Scientist: A tryptophan sits beside a second tryptophan in the loops of this site, on an F-box domain-containing protein from rosids.

The target sequence is: MTSFQQSSKAQTNPTAPPPCLPPLVSPVFRSAADSDTIWGKFLPSDCYDIISNASSSSSSKLLTSSMSKTQLYFHLCKNPIIIDNGTMSFGLDKATGKKCYMLGARRLSIAWANTPRYWRWKRVPESRFSEVAELKEVWWLDVKGTIETKILSPNTTYVAYLVYKFSSSRYGFEKKPVDLHVELGESDAGRTFRIFLDPSANIPQFSREREDGWMEVKLGEFFNEHGDDGKATCSLREVDNYTLKKGLIIEGIDIRPKDSR

The starting 77-residue minibinder is: MKYSKEYLERKIEEYKKKNKKRLKRLRKRARKEGDTEALFLADRFEGDLKEALEDGDLENALYGAKMIDTLIERAFQ

Backbone model:
């Protein structure tokens, strides 16, 4: 029984020590040790286990033996690491230390994913993953990603975002909306949102451009209390057999705390 | 969730039985009405189903069976 995790989550120590020691020089040494202890409390309890799942053992060794807890915290905020055989990334939300995951396209369930006339898998330099999924053409668009709630941070509302862009051959996404959905096991069936993935077809726009040039759109949100609700399932569907769709490029599904950034 | 081979085979057979005569009627209606798009899609999706079965890809075969079913349902609504 892990009932005491609630008390540790209620601790909201500030990220910086008080600025009010201006005439004293010697507290710097104690302040550095106190800072690492404070930041160590913001690291998830399973942080080192997650790092051990990194795609490279030399990467996990560097992160665990060559960094202080403070250095590791800020590193993971800025530099998500690739885990689970290159199919996921893991990082931390800077403000809260809560876990952030991104499901790479190869981790997603994509209808016809291994049929080359429908989907092409390619390397692009702007992706953290080795491959992204490029839609050649389909009438049946069915994409799902799942994540176990037990690996997520407790008492946290998460938002799932589809991370995508269009090739020059894009077609059909301005003509028909797609269904976006997130459900949480049996405890939250979720709501379906119907939007156009081509942002020129929406007023107001629902998609947002990221710094890296990818677009993102909210699939939905769910509340993770204690990780007891099984899987969160995020989906993108348009299965109207009369609407041809082309040119969607999927990087993955980014799952992060609500109001993070 | 990953479905068993037996589940997938059963579902595919259910769709094939349900839709055998219905697909024939859809093609007959589409030829009469000049609906070349429905004829094209029926041929494409049936080919996808057959290819997936030949490749032993039961998940794609189930998608193919569902695509045929959806095509029929929308044509007769």
């Amino acid at each position: 029984m892990t009932s005491f995790q609630q008390s540790s989550k209620a601790q909201t120590n500030p990220t910086a020590p008080p600025p009010c020691l201006p005439p004293l020089v010697s507290p710097v040494f104690r302040s550095a040790a106190d800072s690492d202890t404070i930041w160590g409390k913001f690291l998830p309890s399973d942080c080192y286990d997650i790092i051990s799942n990194a795609s490279s053992s030399s990467s996990s060794k560097l992160l665990t033996s060559s960094m202080s807890k403070t250095q590791l915290y800020f590193h993971l905020c800025k530099n998500p690491i690739i885990i689970d055989n290159g199919t996921m990334s893991f990082g931390l939300d800077k403000a809260t230390g809560k876990k952030c995951y991104m499901l790479g396209a190869r981790r997603l369930s994509i209808a016809w994913a291994n049929t080359p006339r429908y989907w092409r898998w390619k390397r692009v330099p702007e992706s953290r993953f080795s491959e992204v999924a490029e839609l050649k053409e389909v009438w049946w668009l069915d994409v799902k990603g799942t994540i176990e709630t037990k690996i997520l941070s407790p008492n946290t509302t998460y938002v799932a975002y589809l991370v995508y862009k269009f090739s020059s051959s894009r077609y059909g996404f301005e003509k028909k909306p797609v269904d976006l959905h997130v459900e949480l096991g049996e405890s939250d069936a979720g709501r379906t949102f119907r939007i156009f993935l081509d942002p020129s077809a929406n007023i107001p726009q629902f998609s947002r451009e990221r710094e890296d040039g990818w677009m993102e759109v909210k699939l939905g949100e769910f509340f993770n209390e204690h990780g007891d609700d099984g899987k969160a399932t995020c989906s993108l569907r348009e299965v109207d057999n009369y609407t041809l769709k082309k040119g969607l490029i999927i990087e993955g599904i980014d799952i992060r705390p609500k109001d993070s950034r | 969730m990953k479905y068993s081979k037996e589940y997938l085979e059963r579902k595919i057979e259910e769709y094939k039985k349900k839709n055998k005569k219905r697909l024939k009627r859809l093609r007959k209606r589409a030829r009469k009405e000049g609906d070349t798009e429905a004829l094209f899609l029926a041929d494409r999706f049936e080919g996808d189903l057959k290819e997936a079965l030949e490749d032993g890809d039961l998940e794609n075969a189930l998608y193919g069976a569902k695509m045929i079913d959806t095509l029929i349902e929308r044509a007769f609504q």

Colleague: Every structure and binding change here is a computational prediction, not an observation. The binder's second and third helices face target loops bearing Trp112, Trp139, Trp140 and Tyr242. Residues numbered above 100 are the target's, and the rest are the binder's. Each step is compared with the parent, the best design so far.

Scientist: In helix 2, Asp48 and Glu51 form salt bridges with Arg117, and Asp48 also contacts Trp112 and hydrogen-bonds to Tyr118. Does predicted binding rise after D48Y/E51D?

Colleague: No, it falls sharply, and no reliable pose emerges. Removing one acid and shortening the other probably undoes the pairing with Arg117.

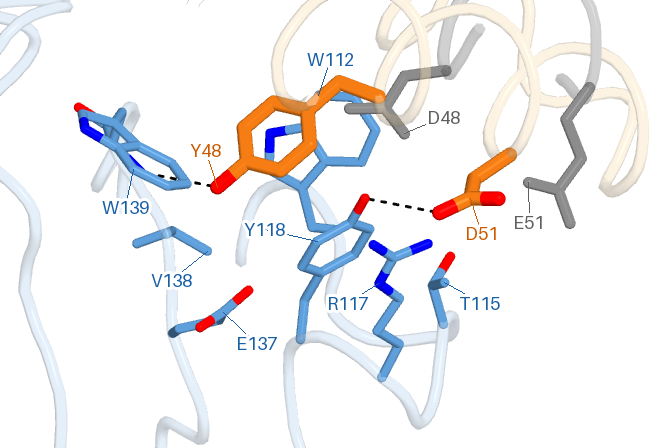
D48Y/E51D near Arg117 and Tyr118, with old side chains gray, new ones orange and target residues blue. These views use one predicted model apiece and draw its polar contacts as dashes; the discussion ignores those that don't recur across predictions.

Scientist: Thr70, in helix 3, rests on Trp140. What is T70V likely to do to binding?

Colleague: Likely diminish it. Valine trades a hydroxyl for a methyl but still touches Trp140, as Tyr63 now does, so the contacts don't explain the loss.

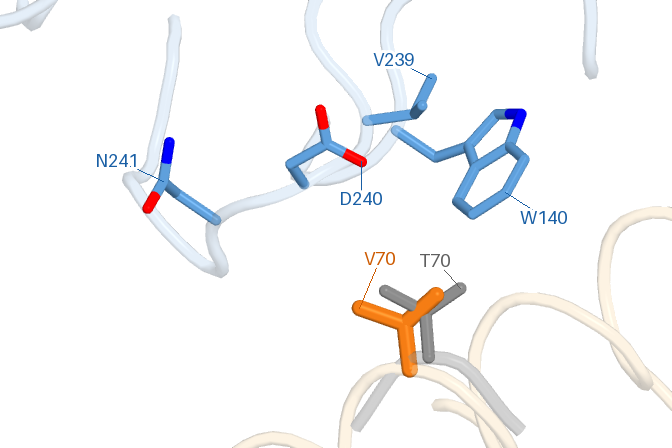
T70V beside Trp140 and Asn241.

Scientist: Glu51 pairs with Arg117, Tyr63 lies on Ala111 and Trp112, and Leu71 meets Tyr242. Can E51Q/Y63W/L71H out-bind the parent?

Colleague: No, it is predicted to fall far short, with no convincing pose. Lost charge, added bulk or new polarity could each be responsible.

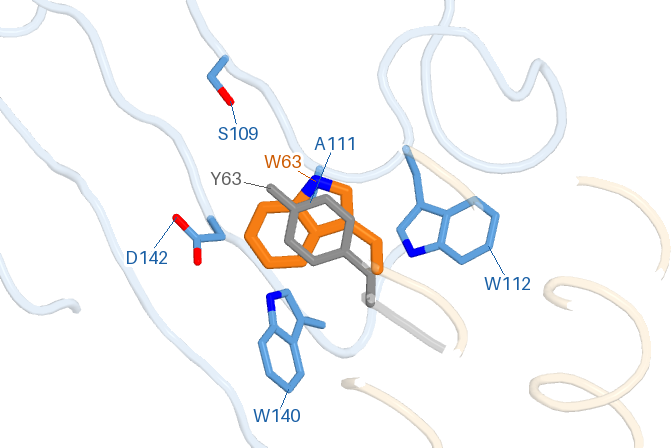
Y63W near Ala111, Trp112 and Trp140.

Scientist: Arg74 lies against Tyr242. Does R74K improve binding, or is it a liability?

Colleague: It's a predicted liability. Lysine keeps that contact and adds a hydrogen bond to Asp240's backbone, but arginine's flat guanidinium may suit the ring better.

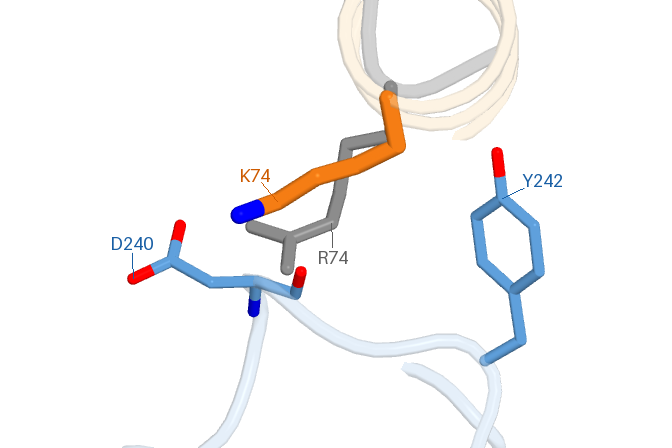
R74K with Asp240 and Tyr242.

Scientist: Met67 touches both Trp112 and Trp140. Is M67L a gain or a loss?

Colleague: Seemingly a large loss, as the model cannot place the binder confidently. Branched leucine may fit these rings less easily than flexible methionine.

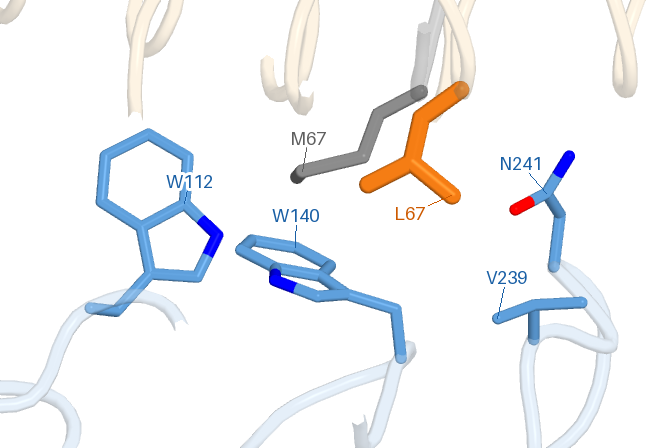
M67L near Trp112 and Trp140.

Scientist: Phe40 sits on Trp139, and Tyr63 on Ala111 and Trp112. Does binding rise after F40Y/Y63R?

Colleague: No, the prediction drops steeply. Arg63 keeps those neighbors and adds Trp140, while Tyr40 only grazes Trp139 and Glu137. Weakened ring packing is plausible, though neither substitution is isolated.

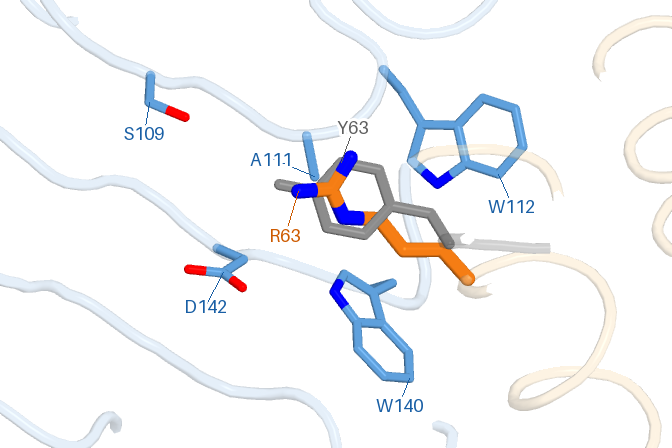
Y63R near Ala111, Trp112 and Trp140.

Scientist: Asn60, in helix 3, hydrogen-bonds to Thr115 and Trp112's backbone. What should N60D do to binding?

Colleague: Likely diminish it greatly. Asp60 keeps the backbone bond but loses Thr115. This loop may prefer a neutral amide, which both donates and accepts hydrogen bonds.

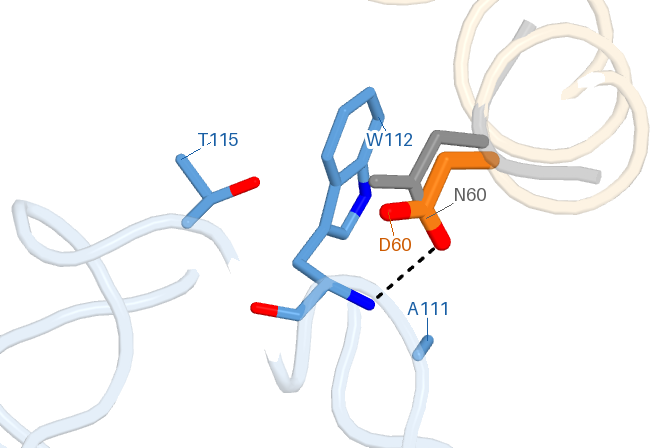
N60D beside Trp112 and Thr115.

Scientist: Asp55 has no steady partner, Tyr63 covers Ala111 and Trp112, and Thr70 touches Trp140. Can D55R/Y63N/T70V out-bind the parent?

Colleague: Yes, the model says it can, so it becomes the parent. Arg55 hydrogen-bonds to Thr115, Asn63 and Ala52 contact Trp112, and Val70 touches Trp140 and Asn241. Since T70V alone fared worse, the benefit presumably comes from the other substitutions or the combination.

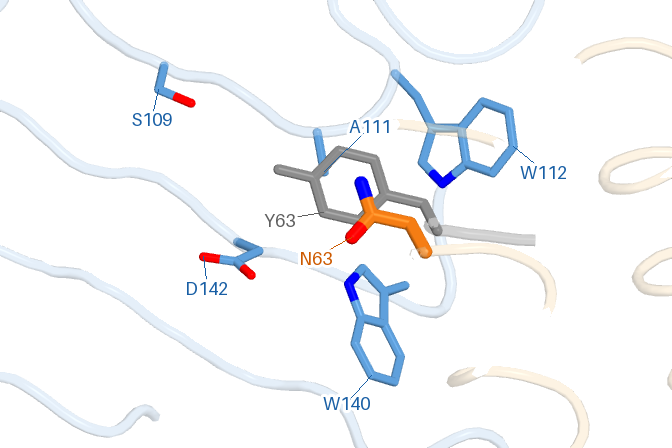
Y63N near Ala111, Trp112 and Trp140.

Scientist: Ala52 now touches Trp112, and Lys66 lies along Trp140. Is A52R/K66A an improvement or a liability?

Colleague: A severe predicted liability, without a dependable pose. Arginine may crowd Trp112 and repel Arg117, while alanine would leave Trp140 less covered.

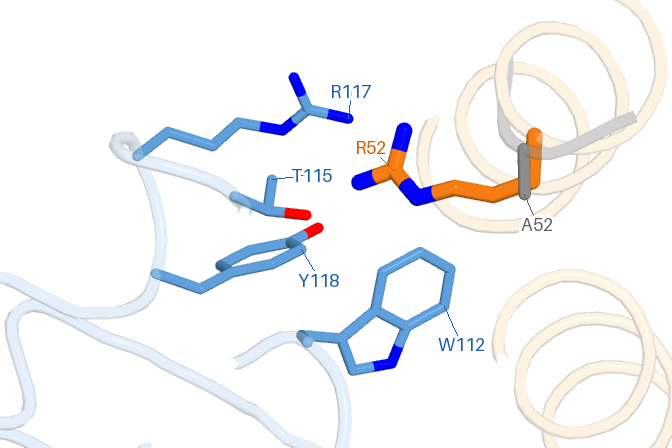
A52R laid onto the earlier design's pose, near Trp112 and Arg117.

Scientist: Glu37, in helix 2, lacks a steady contact. Met67 touches Trp112, Trp140 and, through its backbone, Asn241. Is E37Y/M67Q a gain or a loss?

Colleague: Seemingly a gain in modelled binding, and both carry forward. Tyr37 packs against Tyr242 and hydrogen-bonds to its backbone and to Trp139. Gln67 keeps methionine's neighbors and adds a hydrogen bond to Trp112. Both may help by combining packing with polar bonds.

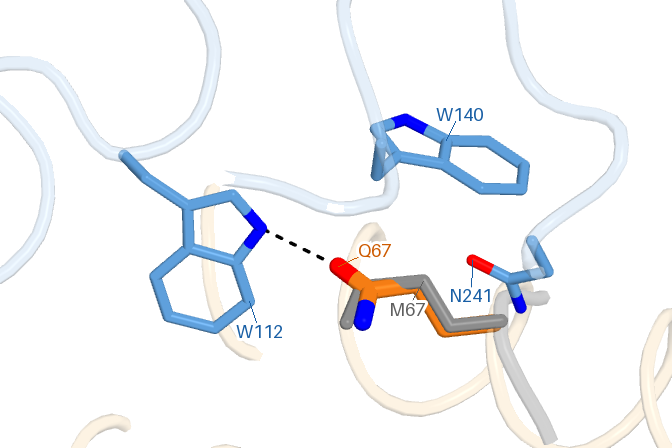
M67Q among Trp112, Trp140 and Asn241.

Scientist: Tyr37 links Trp139 and Tyr242, while Asp48 contacts Trp112, Arg117 and Tyr118. Does binding rise after Y37F/D48W?

Colleague: No, predicted binding collapses and the pose becomes uncertain. Tyrosine's hydroxyl and aspartate's charge both disappear, and either could matter.

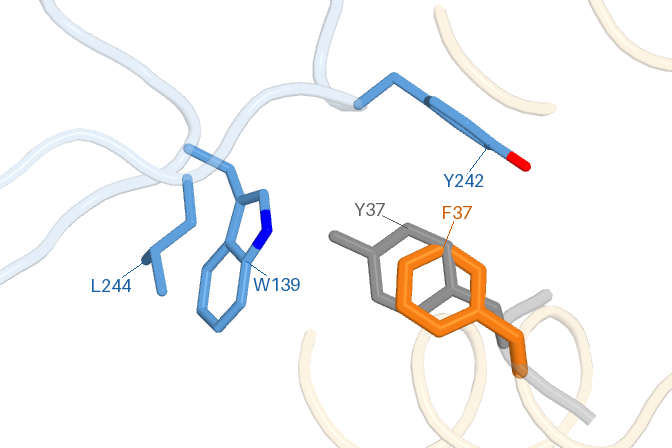
Y37F laid onto the earlier design's pose, near Trp139 and Tyr242.

Scientist: Arg44, in helix 2, pairs with Glu137 and rests on Trp139, close to positive Arg117. What is R44F likely to do?

Colleague: Likely nothing, so the parent stays. Phe44 packs against Tyr118 and Trp139, and that, with less repulsion, may offset the lost salt bridge.

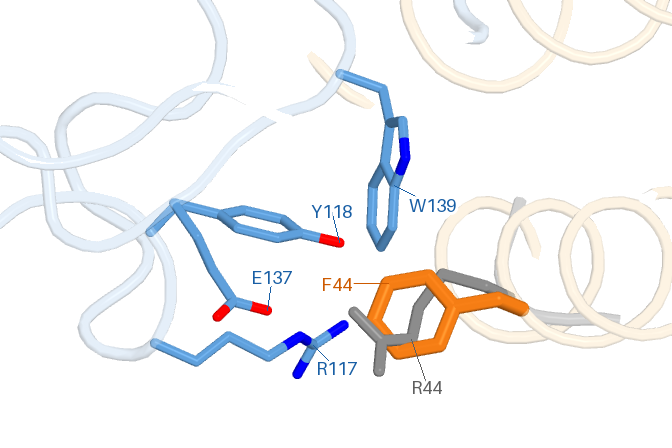
R44F among Arg117, Tyr118, Glu137 and Trp139.

Scientist: Gln67 contacts Trp112, Trp140 and Asn241. Arg74 touches Tyr242 and bonds to Asp240's backbone. Can Q67R/R74Q out-bind the parent?

Colleague: No, it falls short in the prediction. Gln74 keeps both contacts, but Arg67 lies against Trp112, Trp139 and Trp140 without glutamine's hydrogen bonds. Tyr37 also loses its bond to Tyr242, suggesting a disturbed fit.

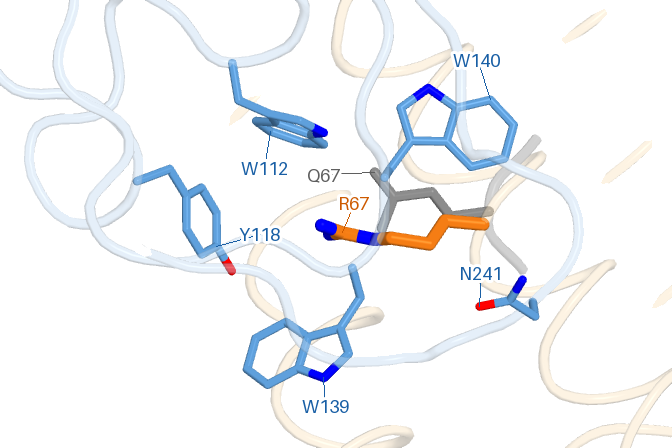
Q67R near Trp112, Trp139, Trp140 and Asn241.

Scientist: Arg44 pairs with Glu137, Gln67 bonds to Trp112 and Asn241, and Val70 touches Trp140 and Asp240. Does R44K/Q67S/V70A help or hurt?

Colleague: Neither; it's computed to be neutral and isn't kept. Lys44 retains Trp139 without the salt bridge, Ser67 keeps only the backbone bond to Asn241, and Ala70 just brushes the target. The contacts don't explain why so little changes.

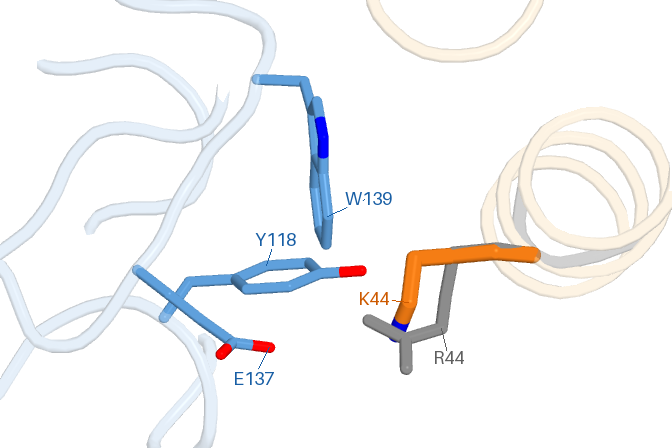
R44K near Tyr118, Glu137 and Trp139.

Scientist: Arg55 bonds to Thr115, and Gln67 to Trp112 and Asn241. Is R55K/Q67Y a gain or a loss?

Colleague: Seemingly a heavy loss in the model. Lys55 has no steady partner. Tyr67 bonds to the backbone of Trp139 and Trp140 instead, and Tyr37 loses its bond to Tyr242. The ring may be too bulky.

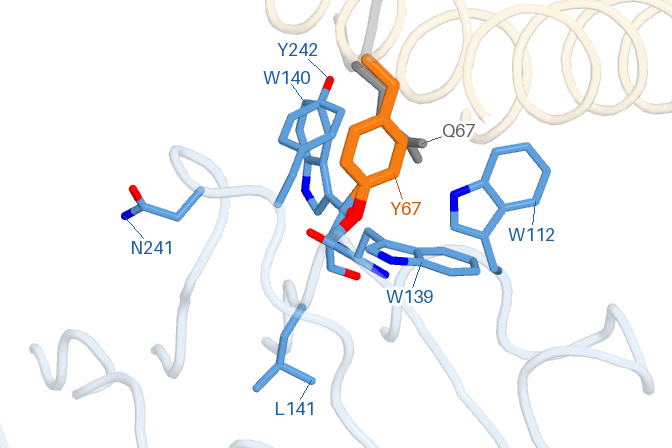
Q67Y among Trp112, Trp139, Trp140 and Asn241.

Scientist: Asp57, in a binder loop, has no steady contact, and Gln67 still bridges Trp112 and Asn241. Does binding rise after D57E/Q67F?

Colleague: No, it is predicted to fall a long way. Glu57 stays unengaged, and Phe67 lies on Trp139 and Trp140 without hydrogen bonds. Tyr37 and Arg55 each lose a bond too, again suggesting that bulk at 67 displaces other contacts.

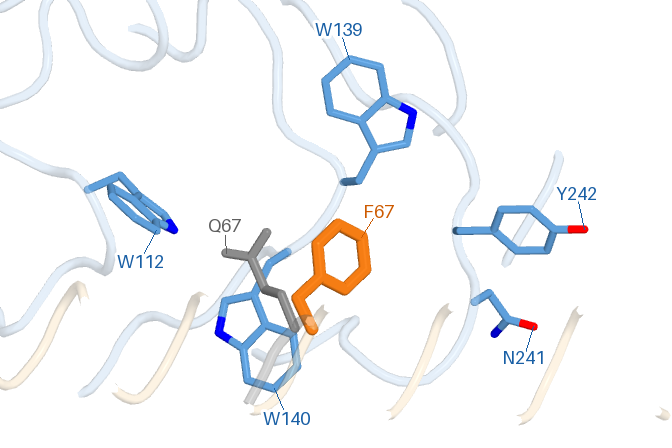
Q67F among Trp112, Trp139, Trp140 and Asn241.

Scientist: Met1, at the binder's tip, only skims Lys231. What is M1G likely to do to binding?

Colleague: Likely enhance it, making this the parent. Gly1 has no steady contact. Gln67 gains a bond to Asn241 but loses packing against Trp112, and Arg74 lets go of Asp240. These shifts offer no clear explanation.

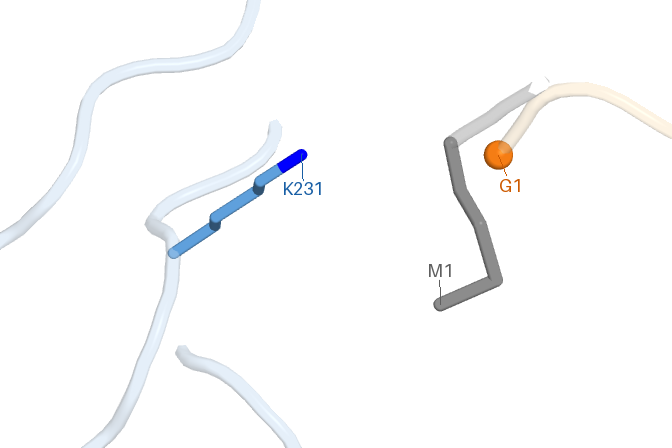
M1G near Lys231.

Scientist: Tyr37 bonds to Trp139 and Tyr242, and Asn60 to Trp112's backbone and Asn114. Can Y37R/N60H out-bind the parent?

Colleague: No, the prediction falls far short. Arg37 keeps Tyr242 but loses Trp139. His60 bonds to the backbone of Trp112 and Ala113 but loses Asn114, and Ala52 leaves Trp112. Either substitution could be disrupting the fit.

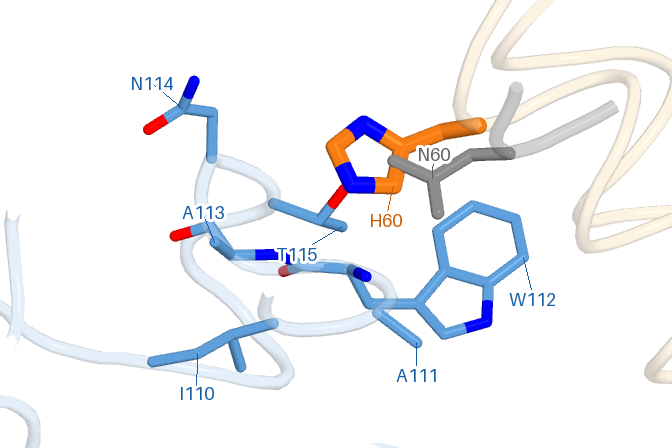
N60H beside Trp112, Ala113 and Asn114.

Scientist: Which design comes out best?

Colleague: The one carrying M1G/E37Y/D55R/Y63N/M67Q/T70V, predicted to bind far better than the start, with a confidently modelled interface.

Its sequence is: GKYSKEYLERKIEEYKKKNKKRLKRLRKRARKEGDTYALFLADRFEGDLKEALERGDLENALNGAKQIDVLIERAFQ

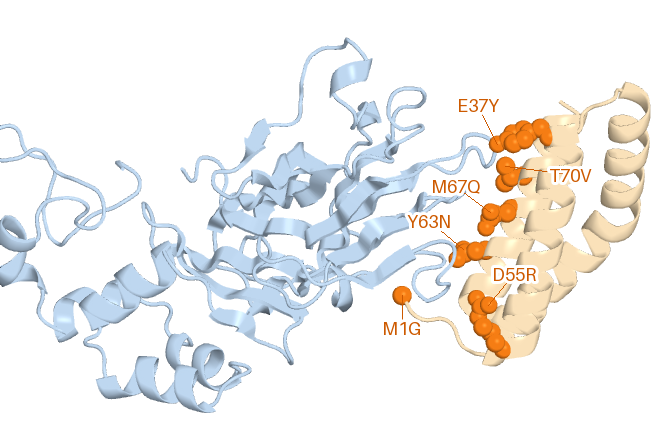
The final complex, with the target pale blue, the binder pale orange and side chains that differ from the start as orange spheres.

Scientist: What does this target want from a binder?

Colleague: The predictions favor covered aromatic rings with well-placed polar partners around them. Phe40, Leu41 and Phe45 cover Trp139, Lys66 and Val70 cover Trp140, and Leu71 and Arg74 meet Tyr242, with arginine preferred over lysine. Tyrosine at 37 links Trp139 to Tyr242.

Around Trp112, they favor acids at 48 and 51 facing Arg117, a small residue at 52, arginine at 55 reaching Thr115, and neutral amides at 60, 63 and 67. Position 44 is more forgiving, and its salt bridge appears dispensable. Glycine at 1 is favored for unclear reasons.

They argue against aspartate at 60 and leucine at 67. Aromatics at 48, tryptophan or arginine at 63, and aromatics or arginine at 67 also look unfavorable, though those appear only alongside other substitutions.